Engineer: The target is a STAS domain-containing protein from Streptomyces: MQRRDSDHHSLRIQHTLYPAAYLLRLIGDTHPTSHELAAAFQHADAWALPLIVDLSALGFGDEELLRRLLHAHRTGLTLIGPISDSFQRRLDTTGVTDLFTIRPTLDAALDSPGRGRR

The starting nanobody, numbered sequentially along its chain, is: QVQLQESGGGLVQAGGSLRLSCAASGSIFSILAMGWYRQAPGKQRELLASILDNGRITYADSVKDRFTISRDNAKNTVYLQINSLKPEDTAVYYCNSIQFVSGDGVGFYWGQGTQVTVSS

This is the structural model for those sequences.
Amino acid sequence: MQRRDSDHHSLRIQHTLYPAAYLLRLIGDTHPTSHELAAAFQHADAWALPLIVDLSALGFGDEELLRRLLHAHRTGLTLIGPISDSFQRRLDTTGVTDLFTIRPTLDAALDSPGRGRR
Amino acid sequence: QVQLQESGGGLVQAGGSLRLSCAASGSIFSILAMGWYRQAPGKQRELLASILDNGRITYADSVKDRFTISRDNAKNTVYLQINSLKPEDTAVYYCNSIQFVSGDGVGFYWGQGTQVTVSS
Repeated sequence: MQRRDSDHHSLRIQHTLYPAAYLLRLIGDTHPTSHELAAAFQHADAWALPLIVDLSALGFGDEELLRRLLHAHRTGLTLIGPISDSFQRRLDTTGVTDLFTIRPTLDAALDSPGRGRR
Repeated sequence: QVQLQESGGGLVQAGGSLRLSCAASGSIFSILAMGWYRQAPGKQRELLASILDNGRITYADSVKDRFTISRDNAKNTVYLQINSLKPEDTAVYYCNSIQFVSGDGVGFYWGQGTQVTVSS
């Protein structure tokens, strides 16, 4: 009897609205059958604010997460690290790491959603 | 619905050069990135170079002094100039494109590959 299969890699998503940004904090692992990832990005997009995605508590991130980050990049995206080894490898092997702005903390992400204002 | 067509591969002696081309066609929207990969027999596919829509270019350390990626946006074509070729560069070379698709999607597209064989 294996409880590991019935427990599935779970994903929790925390939403926080700031005056100039919308924050999604991803906690756990993503997988192809997770509908809450799509819903969260769609909900965030409805606010028409720059998006901050905190990946510091993310373990495994699948290709669908990468596709959504790439889509969000076009309209304004900042990531909060550190990025897990497995997801960093996905970014690097896909060749898109340098597309993303990655900040070490929420405060840093909130201070410079536009990169030229330090 | 996006097609990538590689060309320019072939047999070349060590020390030689080739220019690989990859033309994108079909339902092309905004391209986020194009890149070149290679896979030798029994090896994993490895990224060689990428060029992003923000203009950033990345090279693998193993090739950055010998390979140059460039792009012609008017032709939706990316090039890889591969110089000072060595027998260990023998592989199938693949083009990749990452782009927006209709709706809110992002598509990853691969070419069929072009063989590069470097004889000693």

Analyst: All structures and binding effects here come from computation, not from laboratory measurement.

Engineer: The first round is p.Ile98Leu/p.Gly107Ser, in CDR3. Ile98 grazes target Leu70, Thr94 and Val96, and Gly107 grazes Arg67. What happens?

Analyst: Predicted affinity decreases sharply, and no reliable complex emerges. The loop may need isoleucine's shape or glycine's flexibility, but the pair cannot be separated. The starting design remains the reference.

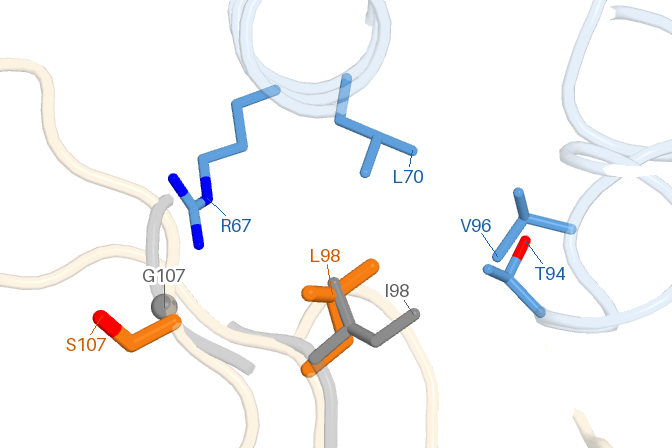
Changes p.Ile98Leu/p.Gly107Ser near target Arg67, Leu70, Thr94 and Val96, with old side chains gray, new ones orange and target residues blue. Each close-up shows one of several predicted models, with close polar atoms joined by dashes; the text goes by what most predictions agree on, which may be fewer bonds.

Engineer: What about p.Leu32Phe/p.Asp104Trp? Leu32 in CDR1 rests on target Leu70, and Asp104 in CDR3 on His71.

Analyst: It ranks far lower. Phe32 meets target Leu99 instead, while Trp104 spreads over Gln42, Asp45 and His71. The binder's Ser30 loses its hydrogen bond to Arg74, and its Phe100 leaves His71. The added bulk may displace both loops.

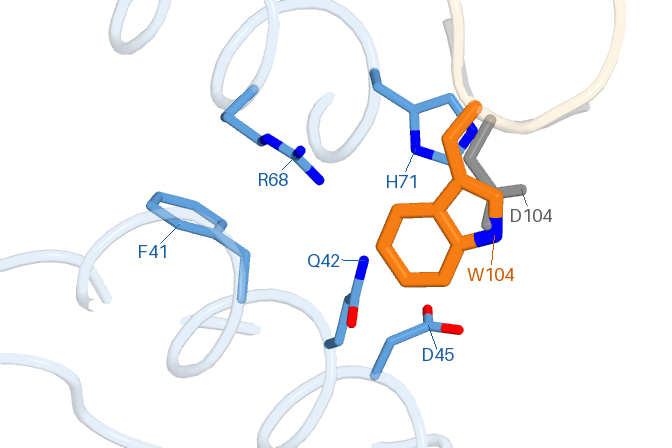
Change p.Asp104Trp beside target Phe41, Gln42, Asp45, Arg68 and His71.

Engineer: And p.Leu32Ser/p.Arg56Ser? Besides Leu32's contact with target Leu70, this involves Arg56 in CDR2, which brushes target Asp98.

Analyst: Computed binding goes down steeply. Ser56 hydrogen-bonds to Asp98, but Ser32 only skims Leu99. Uncovering hydrophobic Leu70 is a plausible cost, though either change could be responsible.

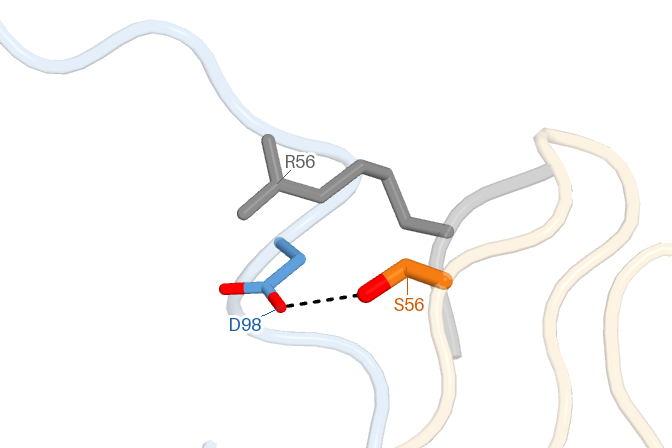
Change p.Arg56Ser beside target Asp98.

Engineer: Next is p.Asp53Asn/p.Phe108Tyr. Asp53 in CDR2 lightly touches target His73 and Leu99, while Phe108 in CDR3 lies against Glu63, Leu66, Arg67 and Leu70.

Analyst: The calculation disfavors it. Tyr108 keeps Glu63 and Arg67 but loses both leucines, Asn53 just grazes Leu99, and the binder's Ser30 bond to Arg74 disappears. A hydroxyl may suit that leucine patch poorly, although the lost charge at 53 could also matter.

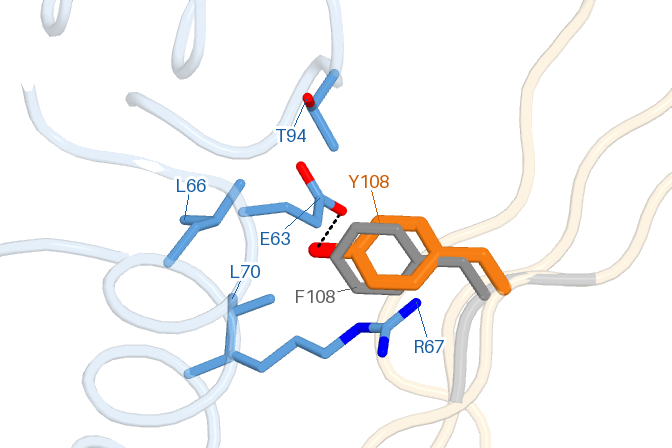
Change p.Phe108Tyr among target Glu63, Leu66, Arg67, Leu70 and Thr94.

Engineer: How does p.Phe108Leu fare alone, replacing the ring on that same stretch of target helix?

Analyst: It is expected to be a much weaker binder, with no dependable docked arrangement. Hydrophobicity alone seems insufficient: the broad, flat ring probably covers surface that leucine cannot.

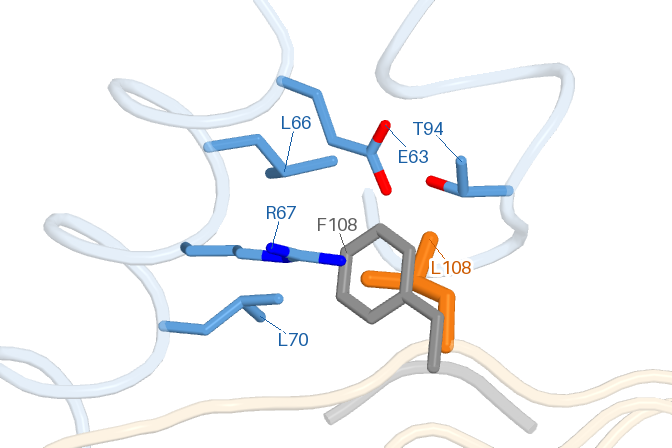
Change p.Phe108Leu among target Glu63, Leu66, Arg67, Leu70 and Thr94.

Engineer: What does p.Ala33Lys do? Ala33, in CDR1, makes only glancing contact with target Val96.

Analyst: Predicted affinity increases, and this becomes the reference. Lys33 lies along Val96 and hydrogen-bonds to the backbone of target Thr94, while the binder's Ile98 settles against Leu70. Lysine probably fits because its hydrocarbon stem covers the valine and its amine reaches a carbonyl.

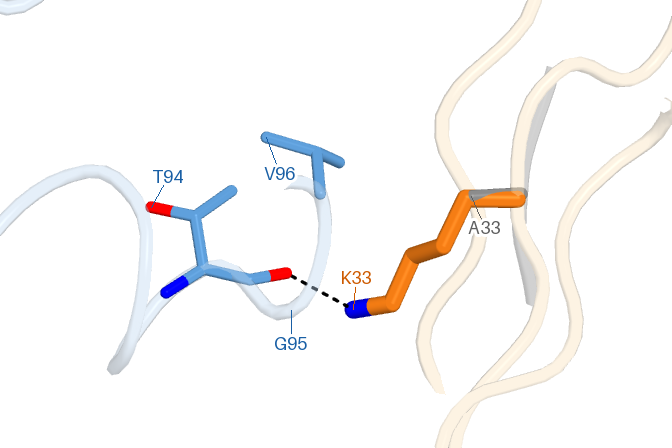
Change p.Ala33Lys beside target Thr94, Gly95 and Val96.

Engineer: On that background comes p.Leu52Met. Leu52, in CDR2, nestles against target Val96, Asp98 and Leu99.

Analyst: The design ranks much lower. Met52 keeps only Val96, and the binder's Lys33, Ser50 and Phe100 lose packing. Its Asp104 gains a hydrogen bond to target His71 but approaches the like-charged Asp45. Leucine's branched shape may seat the whole region.

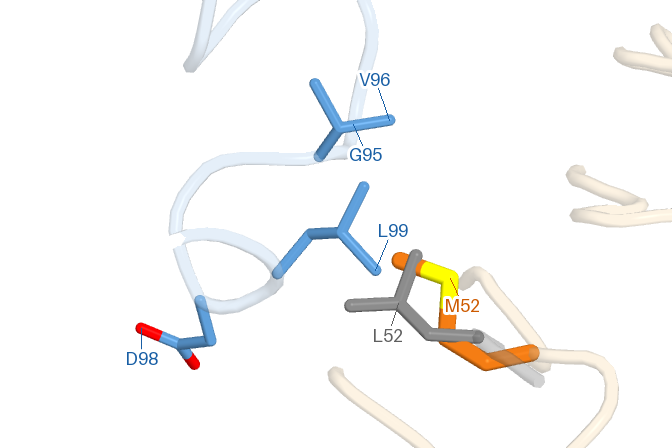
Change p.Leu52Met near target Gly95, Val96, Asp98 and Leu99.

Engineer: Consider p.Val106Ser/p.Phe108Glu. Val106 in CDR3 contacts target Leu70 and His71 and makes a backbone hydrogen bond to Arg67. Phe108 here covers Glu63, Arg67 and Leu70.

Analyst: It is strongly disfavored by the calculation, which finds no trustworthy binding mode. Both changes likely strip hydrophobic cover from Leu70, and glutamate could be repelled by Glu63. Their separate effects are unknown.

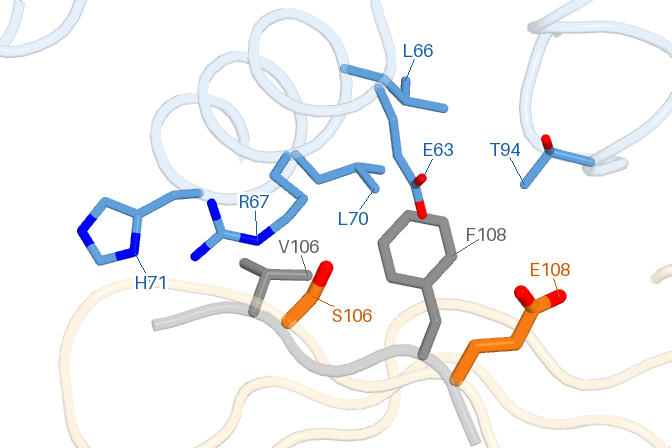
Changes p.Val106Ser/p.Phe108Glu near target Glu63, Leu66, Arg67, Leu70, His71 and Thr94.

Engineer: What about p.Ser30Gly/p.Arg56Lys? In the reference, Ser30 of CDR1 only brushes target Arg74, and Arg56 leans on Asp98.

Analyst: Computed binding goes up, so both changes enter the reference. Gly30 still brushes Arg74 and Lys56 still leans on Asp98. The contacts do not explain the gain, and neither change can take the credit alone.

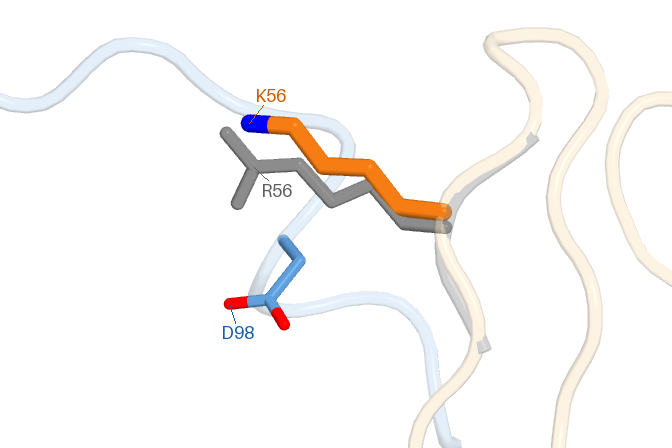
Change p.Arg56Lys beside target Asp98.

Engineer: Now p.Lys33Ala, which restores the alanine where lysine touches target Val96 and the Thr94 backbone?

Analyst: Predicted affinity decreases. Ala33 hardly reaches Val96 and cannot make the hydrogen bond. The binder's Asn54 also loses a bond to the target's Asp98 backbone, and its Ile98 leaves Leu70. Lysine stays, apparently supporting contacts beyond its own.

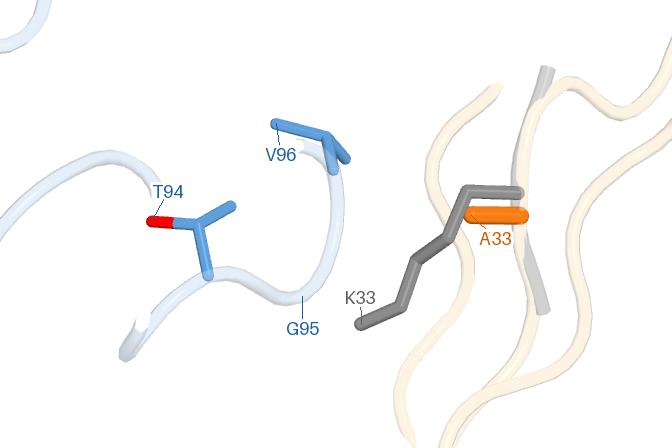
Change p.Lys33Ala beside target Thr94, Gly95 and Val96.

Engineer: And p.Gly103Leu? Gly103, in CDR3, sits at the fringe of target His71.

Analyst: That ranks lower, even though Leu103 forms a backbone hydrogen bond to His71. The contacts leave this unexplained. Perhaps the loop needs glycine's freedom, or the leucine is left exposed to water.

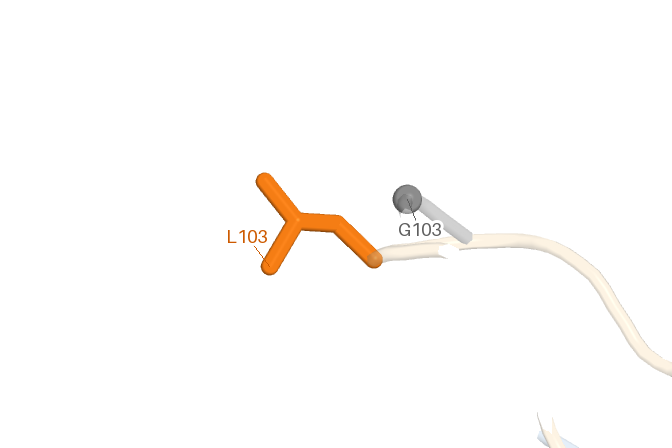
Change p.Gly103Leu, with no target residue close enough to be drawn.

Engineer: This round repeats p.Phe108Leu on the current reference, where the ring spans target Glu63, Leu66, Arg67 and Leu70.

Analyst: Computed binding again goes down heavily. Leu108 retains only Arg67, while the binder's Ser50 and Lys56 lose packing on Gly95 and Asp98. The ring seems to anchor the wider interface.

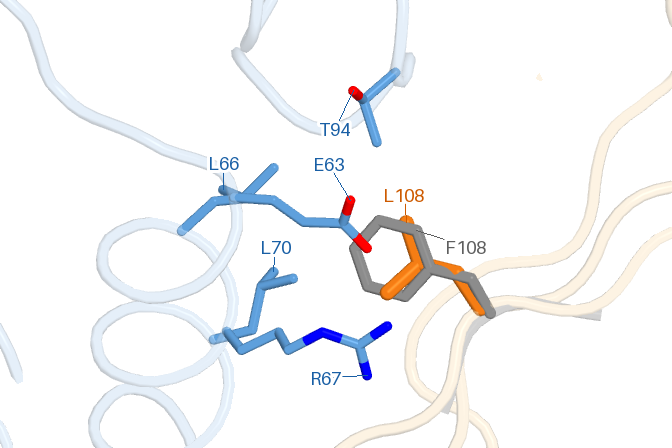
Change p.Phe108Leu among target Glu63, Leu66, Arg67, Leu70 and Thr94.

Engineer: How about p.Leu52Tyr, at the leucine touching target Val96, Asp98 and Leu99?

Analyst: A far weaker binder is expected. Tyr52 keeps Leu99 and hydrogen-bonds to the target's Gly95 backbone, but the binder's Ser50 loses its hold on Gly95, and Lys33 shifts there from Val96. The larger ring probably crowds its neighbors.

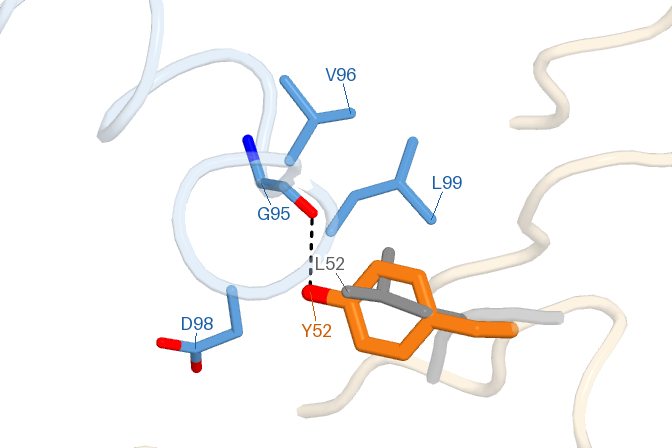
Change p.Leu52Tyr near target Gly95, Val96, Asp98 and Leu99.

Engineer: And p.Leu52Arg, given that the leucine touches the target's acidic Asp98 as well as Val96 and Leu99?

Analyst: Predicted affinity decreases greatly, and the complex cannot be placed with confidence. A long, charged side chain probably sits badly against the two hydrophobic residues. With methionine and tyrosine also disfavored, this site appears to select for leucine's shape.

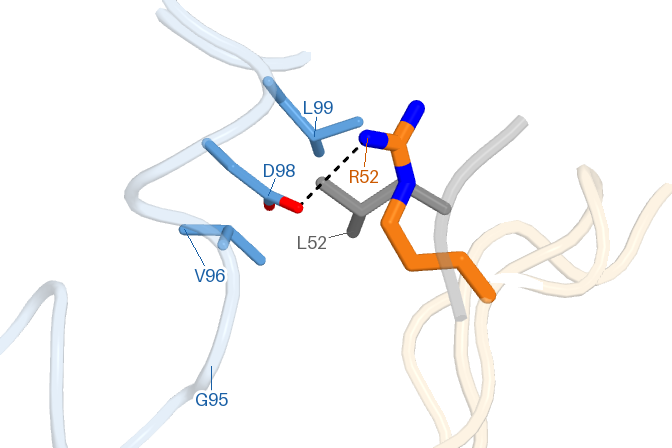
Change p.Leu52Arg near target Gly95, Val96, Asp98 and Leu99.

Engineer: Next comes p.Ser50Phe. Ser50, in CDR2, sits against target Gly95 and hydrogen-bonds to its backbone.

Analyst: It ranks far below the reference. Phe50 touches Gly95 without the bond. The binder's Lys56 gains a salt bridge to Asp98, but Lys33 and Leu52 lose Val96, and Ile98 loses Leu70. The ring may wedge the surfaces apart.

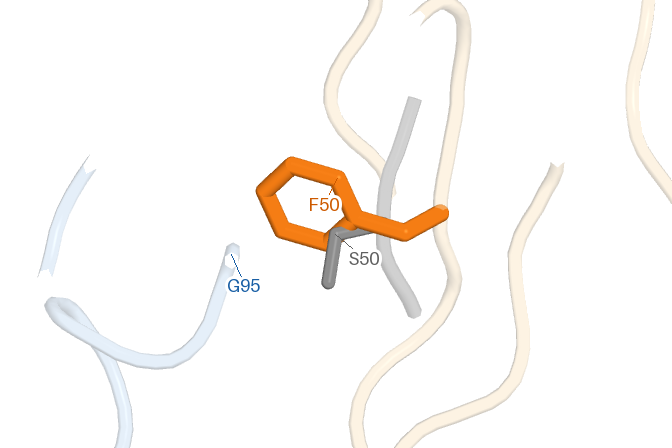
Change p.Ser50Phe beside target Gly95.

Engineer: What of p.Leu32Ile, where the leucine rests on target Leu70?

Analyst: The calculation favors it, making it the new reference. Ile32 keeps Leu70 and adds target His73, which also gains a hydrogen bond from the binder's Asp53 and packing from Phe100. Branching nearer the backbone probably improves the fit without sacrificing hydrophobic bulk.

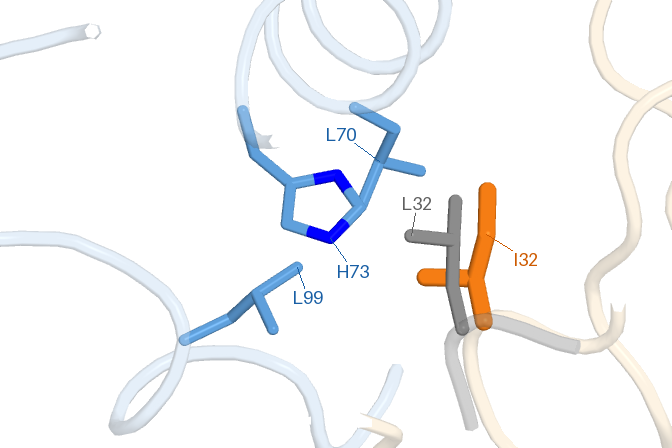
Change p.Leu32Ile near target Leu70, His73 and Leu99.

Engineer: Then p.Ile32Val/p.Phe100Tyr? Ile32 contacts target Leu70 and His73, while Phe100 in CDR3 lies against His71, His73 and Arg74.

Analyst: Computed binding goes down. Val32 only skims Leu70 and Leu99, and Tyr100 keeps His71 and Arg74, so neither packs against His73. The binder's Asp104 also loses packing on His71. Valine may be too short, but tyrosine's hydroxyl could contribute.

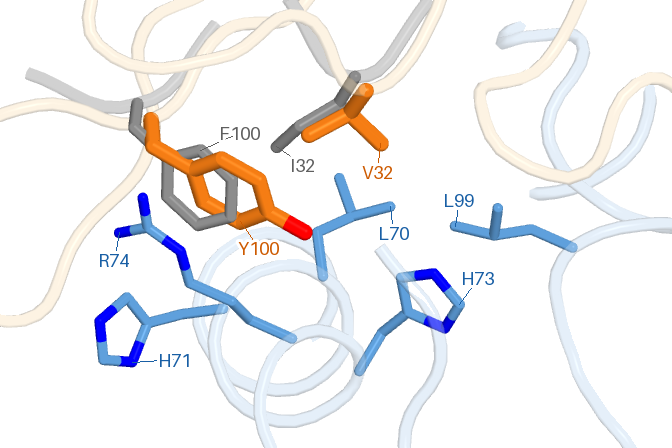
Changes p.Ile32Val/p.Phe100Tyr near target Leu70, His71, His73, Arg74 and Leu99.

Engineer: What happens with p.Ser50Asp, at the serine bonded to the target's Gly95 backbone?

Analyst: Predicted affinity decreases. Asp50 still touches Gly95, but the hydrogen bond is gone. Like phenylalanine, aspartate lacks a side-chain donor, so a small hydroxyl is probably what this spot needs.

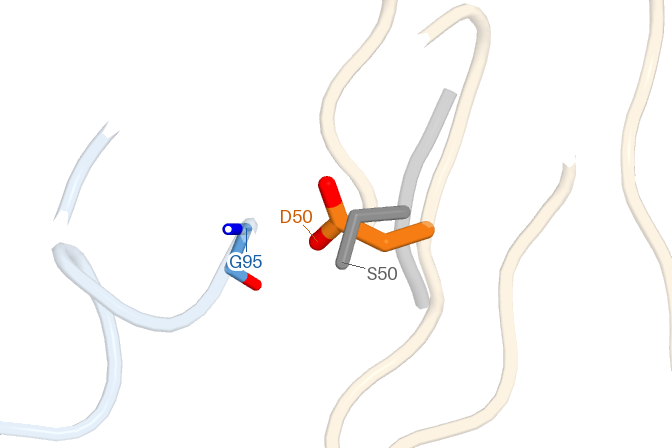
Change p.Ser50Asp beside target Gly95.

Engineer: Which design is best overall?

Analyst: The one carrying p.Ser30Gly/p.Leu32Ile/p.Ala33Lys/p.Arg56Lys, which ranks far higher than the start and has a confidently predicted interface: QVQLQESGGGLVQAGGSLRLSCAASGSIFGIIKMGWYRQAPGKQRELLASILDNGKITYADSVKDRFTISRDNAKNTVYLQINSLKPEDTAVYYCNSIQFVSGDGVGFYWGQGTQVTVSS

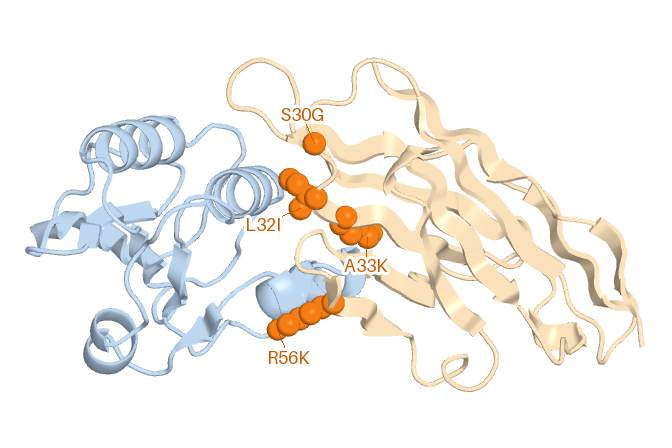
The final complex, with the target pale blue, the binder pale orange and side chains that differ from the start as orange spheres.

Engineer: So what does this target want from a binder?

Analyst: The predictions favor close-fitting hydrophobic cover on the target surface from Glu63 to Arg74, centered on Leu70. The binder supplies it with phenylalanine at 108 and isoleucine at 32, supported by Ile98, Phe100 and Val106, which are only varied in pairs. Its Asp53 adds a hydrogen bond to His73 and a salt bridge to Arg74.

Along target Thr93 to Leu99, they favor leucine at binder position 52, with donors for the target's backbone nearby: Lys33 to Thr94, Ser50 to Gly95, and the unvaried framework Tyr37 to Thr93 and Thr94. The binder's Asn54, Lys56 and Thr58 surround target Asp98.

They disfavor replacing Phe108 or Leu52, even with other hydrophobic residues, putting bulk or negative charge at 50, shortening Lys33, and placing leucine at 103. A new hydrogen bond or salt bridge is not expected to make up for lost packing.